# A nanobody against a PepSY domain-containing protein

The starting design is a nanobody whose three binding loops, CDR1 to CDR3, sit against a PepSY domain-containing protein from Alphaproteobacteria. Every structure here is computed, as is every verdict on binding; nothing is measured.

Target: MSTAVFGLFSSFGGLVANAQTSDVEDVKNLLAAQVRDQGHTCDEPQSATKEENLSKPDEEVWDLECEDATYRVKLVPDMAAEIEKIE

Starting binder: QVQLVETGGGSVQAGDSLTLSCAASERLSSIYWAGWYRQVPGKEREPVAALWNIDGFANYADSVEGRFTISRDNAKNTMYLRMSSLKPEDTAVYYCAARLSLSSSSRYLYWGQGTQVTVSS

The two are predicted to dock like this:
């Protein structure tokens, strides 16, 4: 959460306390870290979307939208993530 | 030195259920990925089901989706594969595997020794 300014969300309770909203924020940050670790910029991650049709048990695919670009990140357990700038 | 040990394999009839367990020899504080592979003689290992740390959701191979369920008990340091509606095509040696480091520079997979599942028609 960038601020407690969304107090109206806190008073409504559901959106800020929703574990799935929290899980999405965690995913954005984790993907951004992987993208940056491989030398890409990824200014300010905006959203992360799992590509379920492309994902398998040992290949999970995400599209990470950053201010500078959108990155497709393919995670594998025993290799570096494959990162493609798809803007 | 971490060891993974599979148990729960055996011979069953088509339509039966089995639950496989994969226990780690020591408590694992971080797991990046954990899952099950299977191997039929003469074929390459194929992924069956896995859990990813990043989102906590399970992914399944198309051939087992809806029939198999992967789960994890962190207190017991054990991962499970519940297999229902078993088919002869599920006959294989099942291996559990895990990547324990979140670091991009340490991507080693630990493997179990395997447990046989045989499904008779």
């Amino acid at each position: 959460m960038s601020t407690a300014v969304f107090g109206l969300f806190s008073s409504f309770g559901g959106l800020v306390a929703n574990a799935q909203t929290s899980d999405v924020e965690d995913v954005k940050n984790l993907l951004a870290a992987q993208v940056r670790d491989q030398g890409h910029t990824c200014d300010e991650p905006q959203s992360a979307t799992k590509e379920e049709n492309l994902s398998k048990p040992d290949e999970e695919v995400w599209d990470l939208e950053c201010e500078d670009a959108t990155y497709r990140v393919k995670l594998v357990p025993d290799m570096a993530a494959e990162i493609e700038k798809i803007e | 030195q971490v060891q993974l040990v599979e148990t729960g394999g055996g011979s069953v009839q088509a339509g039966d259920s089995l639950t496989l367990s994969c226990a780690a020899s020591e408590r694992l504080s971080s797991i990046y990925w954990a899952g099950w592979y299977r191997q039929v003689p003469g074929k390459e290992r194929e992924p069956v089901a896995a859990l990813w740390n990043i989102d906590g959701f399970a992914n399944y191979a198309d051939s087992v989706e809806g029939r198999f369920t992967i789960s994890r008990d962190n207190a017991k340091n054990t991962m499970y594969l519940r297999m229902s509606s078993l088919k002869p095509e599920d006959t294989a040696v099942y291996y559990c595997a895990a990547r324990l480091s979140l670091s991009s520079s340490s991507r080693y997979l630990y493997w179990g020794q395997g447990t046989q599942v045989t499904v008779s028609s």

Numbering runs sequentially along each chain, not by an antibody scheme. The binder's CDR2 reaches the target's Lys56–Glu60 stretch and a helix bearing Val27, Leu30 and Leu31, while CDR3 covers the target's Pro77–Ala80 loop. Each variant makes replacements in the incumbent, the best binder so far.

## Tyrosine 32 to lysine, isoleucine 54 to serine

Problem: Binder Tyr32 hydrogen-bonds to target Gln34, and Ile54 rests on target Val27, Leu30, Leu31 and Leu75. Do lysine and serine, respectively, improve on the starting design?

Solution: No, the prediction is a large step backward, with no reliable pose. Small, polar serine probably covers that hydrophobic patch poorly, though lysine may share the blame.

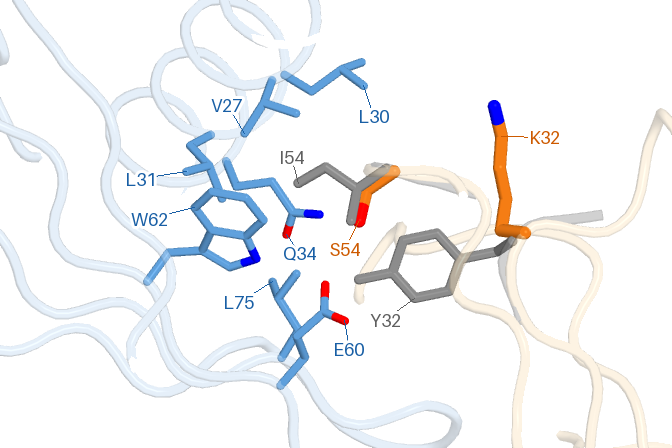
Tyrosine 32 to lysine and isoleucine 54 to serine near target Gln34 and Leu30, overlaid on the earlier pose, with old side chains gray, new ones orange and target residues blue. Here and below, any dashes link polar atoms that lie close in one sampled model; the discussion ignores those that don't recur across predictions.

## Tyrosine 32 to arginine, aspartate 55 to glycine

Problem: Binder Tyr32 bonds to target Gln34. Asp55 forms a salt bridge with target Lys50 and touches Trp62, close to the like-charged Glu60. Do arginine and glycine enhance binding?

Solution: No, they sharply reduce predicted binding, and the placement becomes uncertain. Glycine cannot make the salt bridge, which is one plausible cost.

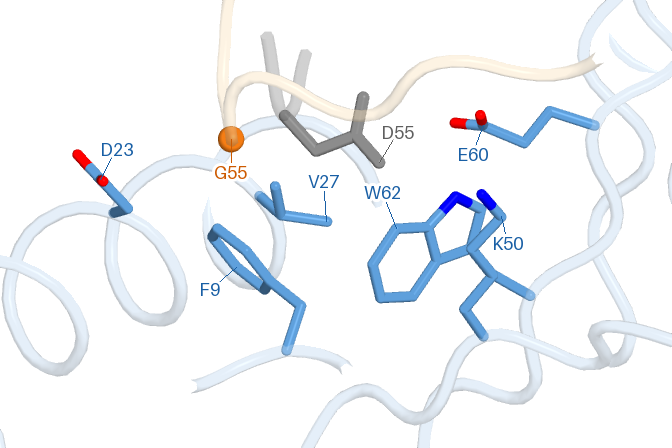
Aspartate 55 to glycine near target Lys50, Glu60 and Trp62.

## Aspartate 55 to valine, arginine 107 to valine

Problem: Binder Asp55 pairs with target Lys50, and Arg107 lies across target Asp78, Met79 and Ala80. With valine at both, how does the binder compare with the incumbent?

Solution: It is predicted to bind worse, without a dependable pose. Valine offers Lys50 no countercharge, but the two replacements cannot be judged separately.

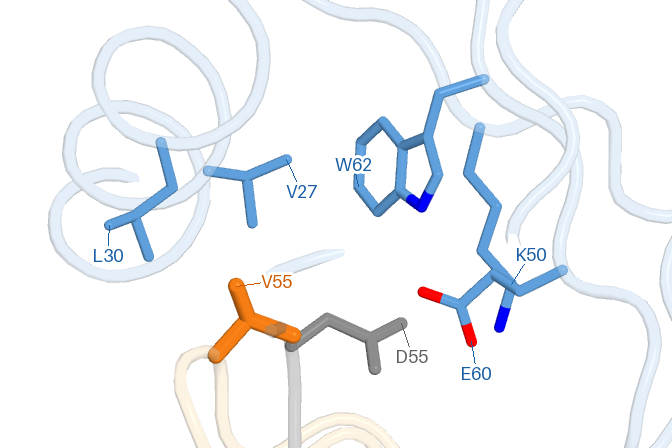
Aspartate 55 to valine near target Lys50 and Trp62.

## Aspartate 55 to glutamate, arginine 99 to tyrosine

Problem: Binder Asp55 bridges to target Lys50, while Arg99 touches target Pro77 and hydrogen-bonds to its backbone. Is binding lost with glutamate and tyrosine?

Solution: Yes, predicted binding declines, and no trustworthy pose emerges. Glutamate keeps the charge, so its extra length may matter, or the loss of arginine's backbone bond.

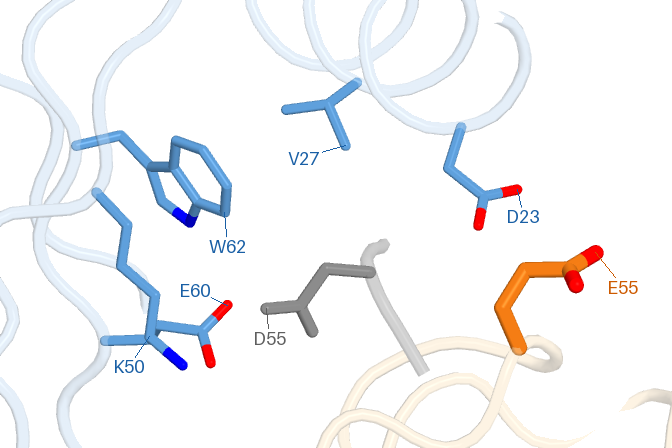
Aspartate 55 to glutamate near target Lys50 and Glu60, overlaid on the earlier pose.

## Tryptophan 33 to tyrosine, arginine 107 to alanine

Problem: Binder Trp33 hydrogen-bonds to the backbone of target Pro57 and leans on Pro77. Arg107 spans target Asp78 to Ala80. Is a variant with tyrosine and alanine an improvement?

Solution: No, it is predicted to be on par, so the incumbent stays. Tyr33 loses the backbone bond but touches target Asp78's counterpart in the other loop, Asp58, along with Pro77; Ala107 touches only Met79. Binder Arg99 gains a bond to the target's Met79 backbone and Ser104 meets Ala80, perhaps offsetting the losses.

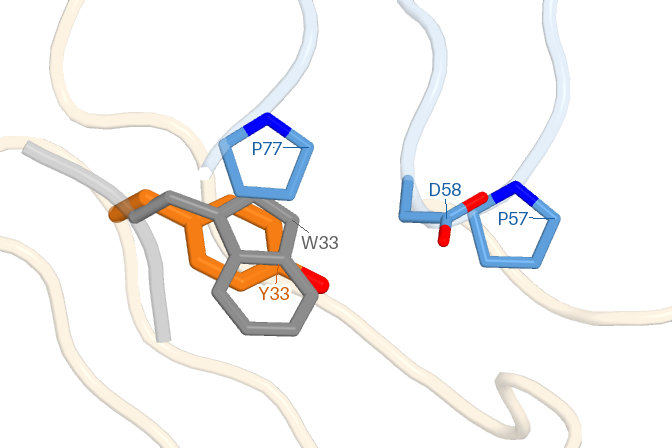
Tryptophan 33 to tyrosine near target Pro57, Asp58 and Pro77.

## Tyrosine 32 to histidine, leucine 109 to tyrosine

Problem: Binder Tyr32 bonds to target Gln34, and Leu109 sits against target Pro77 and Asp78. Do histidine and tyrosine enhance binding?

Solution: No, they reduce predicted binding and leave the pose in doubt. A broad ring may fit against Pro77 less well than leucine, though histidine could also contribute.

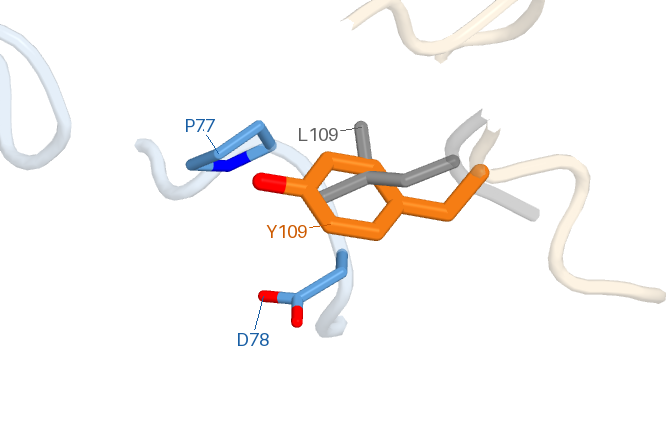
Leucine 109 to tyrosine near target Pro77 and Asp78, overlaid on the earlier pose.

## Tyrosine 32 to leucine, tryptophan 52 to tyrosine

Problem: Binder Tyr32 reaches target Gln34. Trp52 bonds to the target's Pro57 backbone and nestles between Asp58–Glu60 and Leu75–Pro77. How does the binder compare after taking leucine and tyrosine?

Solution: It is expected to bind far worse, with no settled pose. Tyrosine probably cannot reproduce both the breadth of tryptophan and the bond from its ring nitrogen; leucine's share is unknown.

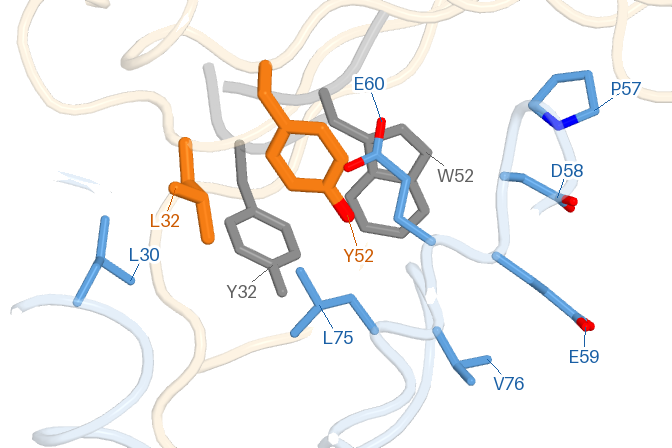
Tryptophan 52 to tyrosine and tyrosine 32 to leucine near target Pro57, Glu60 and Leu75.

## Arginine 107 to isoleucine, leucine 109 to arginine

Problem: Binder Arg107 and Leu109 together cover the target's Pro77–Ala80 loop. Is binding lost with isoleucine and arginine?

Solution: Yes, computed binding falls, and the pose is unreliable. Arginine at 109 might seem a partner for target Asp78, but leucine's nonpolar fit against Pro77 may be worth more.

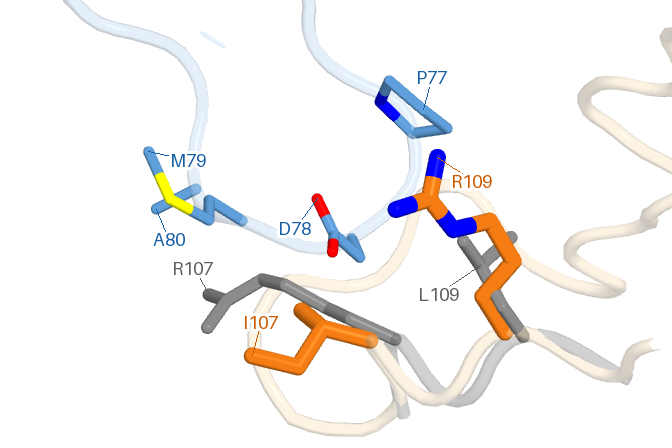
Arginine 107 to isoleucine and leucine 109 to arginine along target Pro77–Ala80, overlaid on the earlier pose.

## Serine 104 to asparagine, leucine 109 to threonine

Problem: Binder Ser104 only grazes target Asp37, whereas Leu109 rests on target Pro77 and Asp78. Are asparagine and threonine an improvement?

Solution: No, they are a predicted step backward, with no clear placement. Shorter, more polar threonine may leave Pro77 uncovered, although its effect is not isolated.

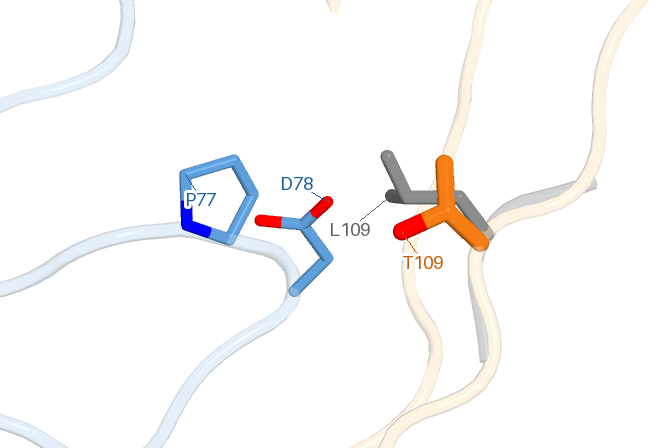
Leucine 109 to threonine near target Pro77 and Asp78, overlaid on the earlier pose.

## Tyrosine 32 to asparagine, asparagine 59 to histidine

Problem: Binder Tyr32 bonds to target Gln34. Asn59 hydrogen-bonds to target Lys50 and Glu60 and touches Lys56. Do asparagine and histidine enhance binding?

Solution: No, modelled binding weakens. Both can form hydrogen bonds, and without a credible pose the contacts do not explain the decline.

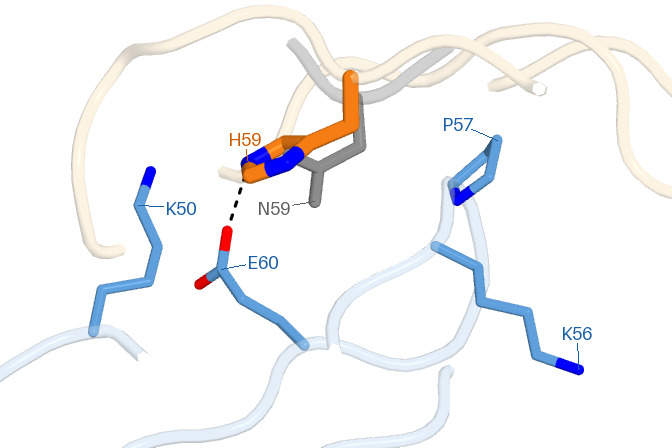
Asparagine 59 to histidine near target Lys50, Lys56 and Glu60.

## Phenylalanine 57 to serine, arginine 107 to threonine

Problem: Binder Phe57 just brushes target Lys50, and Arg107 covers target Asp78 to Ala80. With serine and threonine, how does the binder compare?

Solution: It is predicted to bind better and becomes the incumbent, carrying both replacements forward. Ser57 hydrogen-bonds to target Lys50 and Glu60, while Thr107 touches only Met79. Binder Asn59 and Arg99 gain bonds to the target backbone at Lys56 and Met79, and Trp52 settles against Pro57, although binder Tyr37 loses target Asp58. A hydroxyl plausibly suits the charged patch better than a phenyl ring, but the credit belongs to the pair.

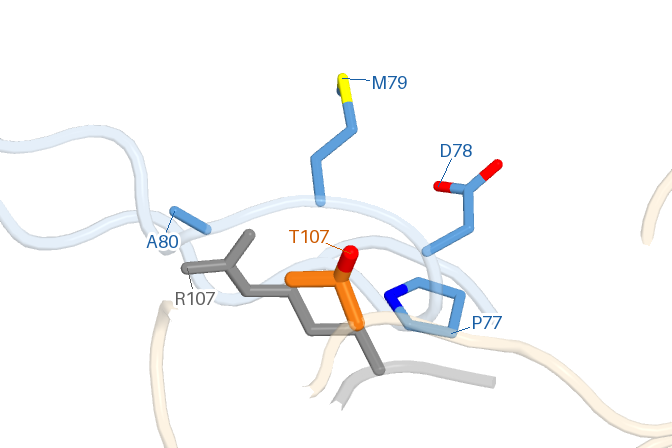
Arginine 107 to threonine beside target Pro77–Ala80.

## Asparagine 53 to lysine, serine 104 to phenylalanine

Problem: In the new incumbent, binder Asn53 has no steady target contact, while Ser104 hydrogen-bonds to target Asp37 and touches Gln38 and Ala80. Is binding lost with lysine and phenylalanine?

Solution: Yes, predicted binding declines. Lys53 finds no lasting partner either. Phe104 meets the same target residues but cannot hydrogen-bond to Asp37, and a nonpolar ring beside that charge may be unfavorable.

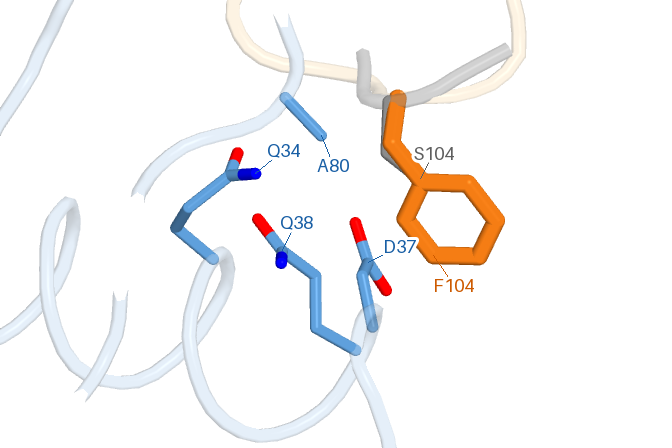
Serine 104 to phenylalanine near target Asp37, Gln38 and Ala80.

## Aspartate 55 to tyrosine, serine 57 to asparagine

Problem: Binder Asp55 and Ser57 both engage target Lys50, and Ser57 also bonds to target Glu60. Do tyrosine and asparagine improve on the incumbent?

Solution: No, the prediction is a step backward. Tyr55 lies against target Asp23, and Asn57 only skims its neighbors. Binder Leu102 gains target Leu30, but Ile54 loses Leu31 and Leu75, and Asn59 loses its Lys56 backbone bond. Giving up the polar links to Lys50 seems to loosen CDR2.

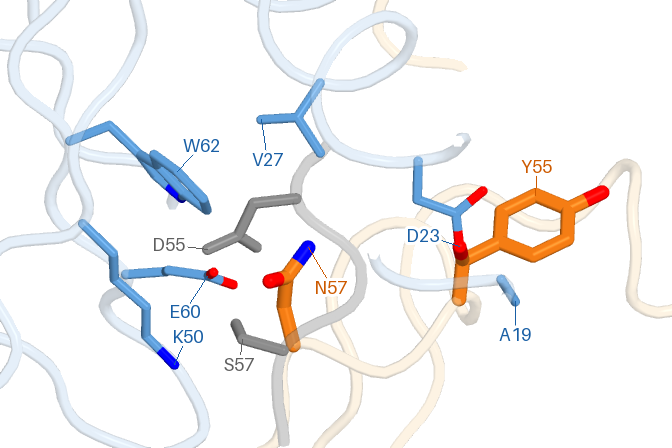
Aspartate 55 to tyrosine and serine 57 to asparagine near target Asp23 and Lys50, with the old binder overlaid on the new pose.

## Alanine 50 to tryptophan, serine 57 to glutamine

Problem: Binder Ala50 sits against target Pro57, and Ser57 bonds to target Lys50 and Glu60. Do tryptophan and glutamine enhance binding?

Solution: No, they greatly reduce predicted binding, leaving no convincing pose. Tryptophan probably crowds the proline, and glutamine may be too long to repeat serine's bonds.

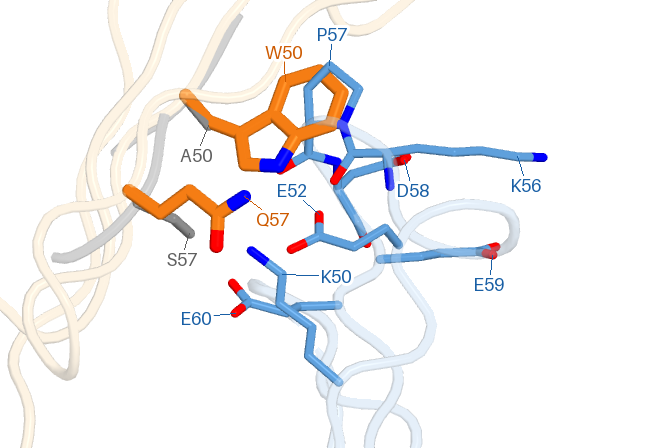
Alanine 50 to tryptophan and serine 57 to glutamine near target Pro57 and Lys50, overlaid on the earlier pose.

## Tryptophan 52 to arginine, serine 104 to aspartate

Problem: Binder Trp52 lies between target Pro57–Glu60 and Leu75–Val76, and Ser104 bonds to target Asp37. How does the binder compare with arginine and aspartate in their places?

Solution: It is expected to bind far worse, and its position is uncertain. Despite the acidic neighbors, flexible arginine is probably a poor substitute for the broad ring, and Asp104 may repel target Asp37.

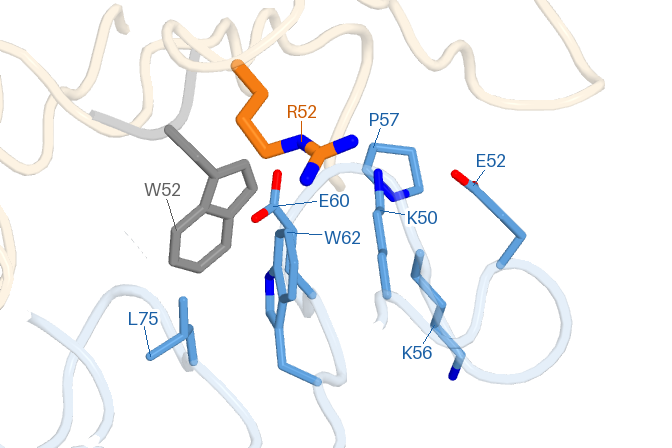
Tryptophan 52 to arginine near target Pro57, Glu60 and Leu75.

## Leucine 102 to isoleucine, leucine 109 to glycine

Problem: Binder Leu102 touches target Gln34, and Leu109 covers target Pro77 and Asp78. Is binding lost with isoleucine and glycine?

Solution: Yes, predicted binding drops steeply, with no dependable pose. Glycine is the likelier cause, since it removes a whole side chain whereas isoleucine only reshapes one.

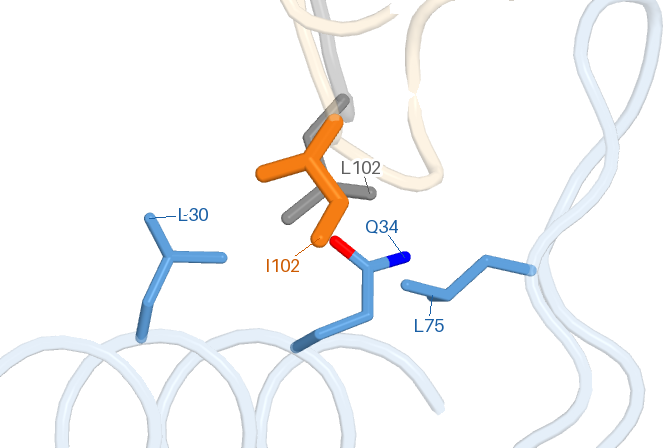
Leucine 102 to isoleucine near target Leu30, Gln34 and Leu75.

## Tyrosine 32 to phenylalanine, leucine 102 to isoleucine

Problem: In this incumbent, binder Tyr32 makes only glancing contact with target Leu75 and Val76, and Leu102 touches target Gln34. Are phenylalanine and isoleucine an improvement?

Solution: Yes, a predicted improvement, and both pass into the new incumbent. Phe32 presses against Leu75, while Ile102 keeps Gln34. Dropping the hydroxyl may let the ring settle on a nonpolar surface. The tolerance for isoleucine here also points to glycine as the previous variant's problem.

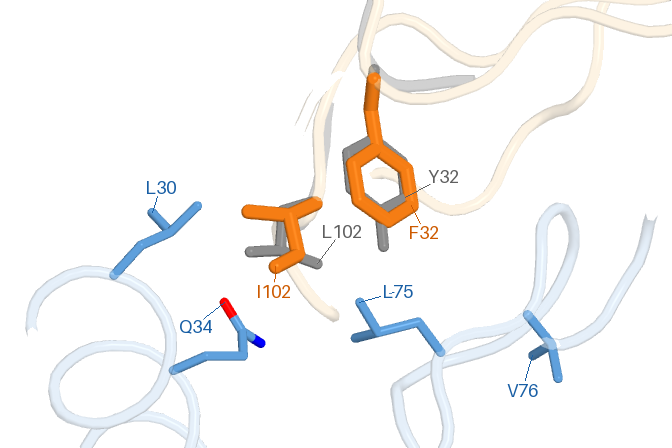
Leucine 102 to isoleucine and tyrosine 32 to phenylalanine near target Gln34 and Leu75.

## Isoleucine 54 to leucine, asparagine 59 to tyrosine

Problem: Binder Ile54 covers target Val27, Leu30, Leu31 and Leu75. Asn59 bonds to the target's Lys56 backbone and touches Pro57. Do leucine and tyrosine enhance binding?

Solution: Yes, they enhance predicted binding, and both are kept. Leu54 holds the helix and trades Leu75 for target Trp62. Tyr59 hydrogen-bonds to target Lys50 and Glu52 and lies along Ser55–Pro57 and Glu60. Binder Trp52 gains Pro77 and a Lys56 backbone bond, and Ile102 reaches Leu75, while binder Pro47 loses Pro57 and Ser57 loses its Glu60 bond. Tyrosine's combination of ring and hydroxyl likely helps, though leucine may contribute too.

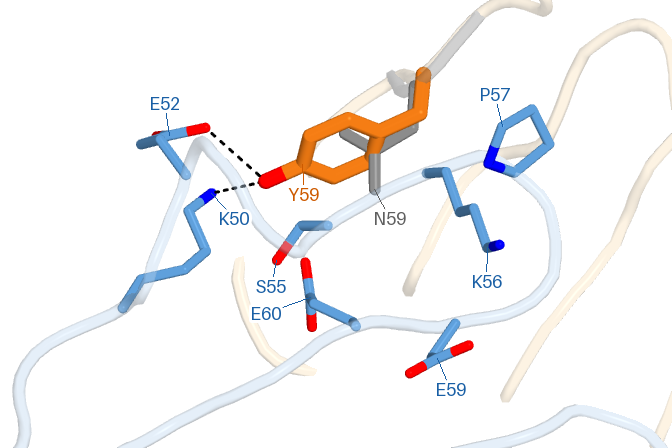
Asparagine 59 to tyrosine near target Lys50, Glu52 and Lys56.

## The best design and what the target favors

This last variant is the best overall, predicted to bind far better than the start through a confidently modelled interface. It carries Phe32, Leu54, Ser57, Tyr59, Ile102 and Thr107.

Final binder: QVQLVETGGGSVQAGDSLTLSCAASERLSSIFWAGWYRQVPGKEREPVAALWNLDGSAYYADSVEGRFTISRDNAKNTMYLRMSSLKPEDTAVYYCAARLSISSSSTYLYWGQGTQVTVSS

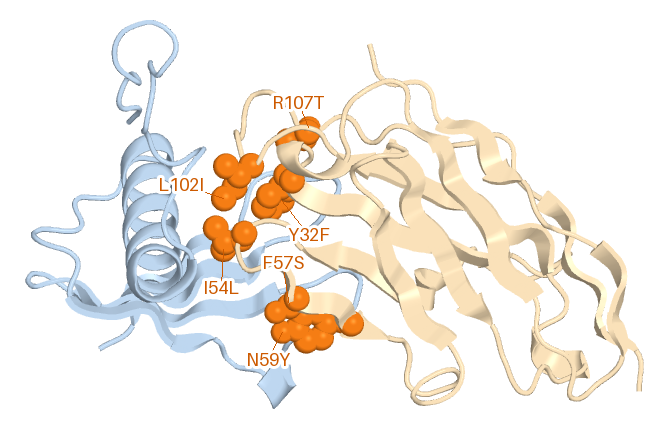
The final complex, with the target pale blue, the binder pale orange and side chains differing from the start as orange spheres.

Because replacements came in pairs, the lesson for any single position is an inference. The predictions favor a binder centered on Trp52, between the target's Pro57 and Pro77 loops, with an aromatic at 33 and a small residue at 50. They favor nonpolar side chains on nonpolar target surfaces: Leu54 on the Val27–Leu31 helix, Phe32 and Ile102 on Leu75, and Leu109 on Pro77.

Around target Lys50, they favor the short acid Asp55 and the hydroxyls of Ser57 and Tyr59. Binder Arg99 supplies bonds to the target backbone at Val76, Pro77 and Met79, while position 107 can be as small as threonine.

The predictions argue against replacing binder Trp52, Asp55 or Leu109, since every variant that did so fared worse. They also discourage polar or charged replacements at 32, serine at 54, bulk at 50, and anything larger than serine at 57 or 104.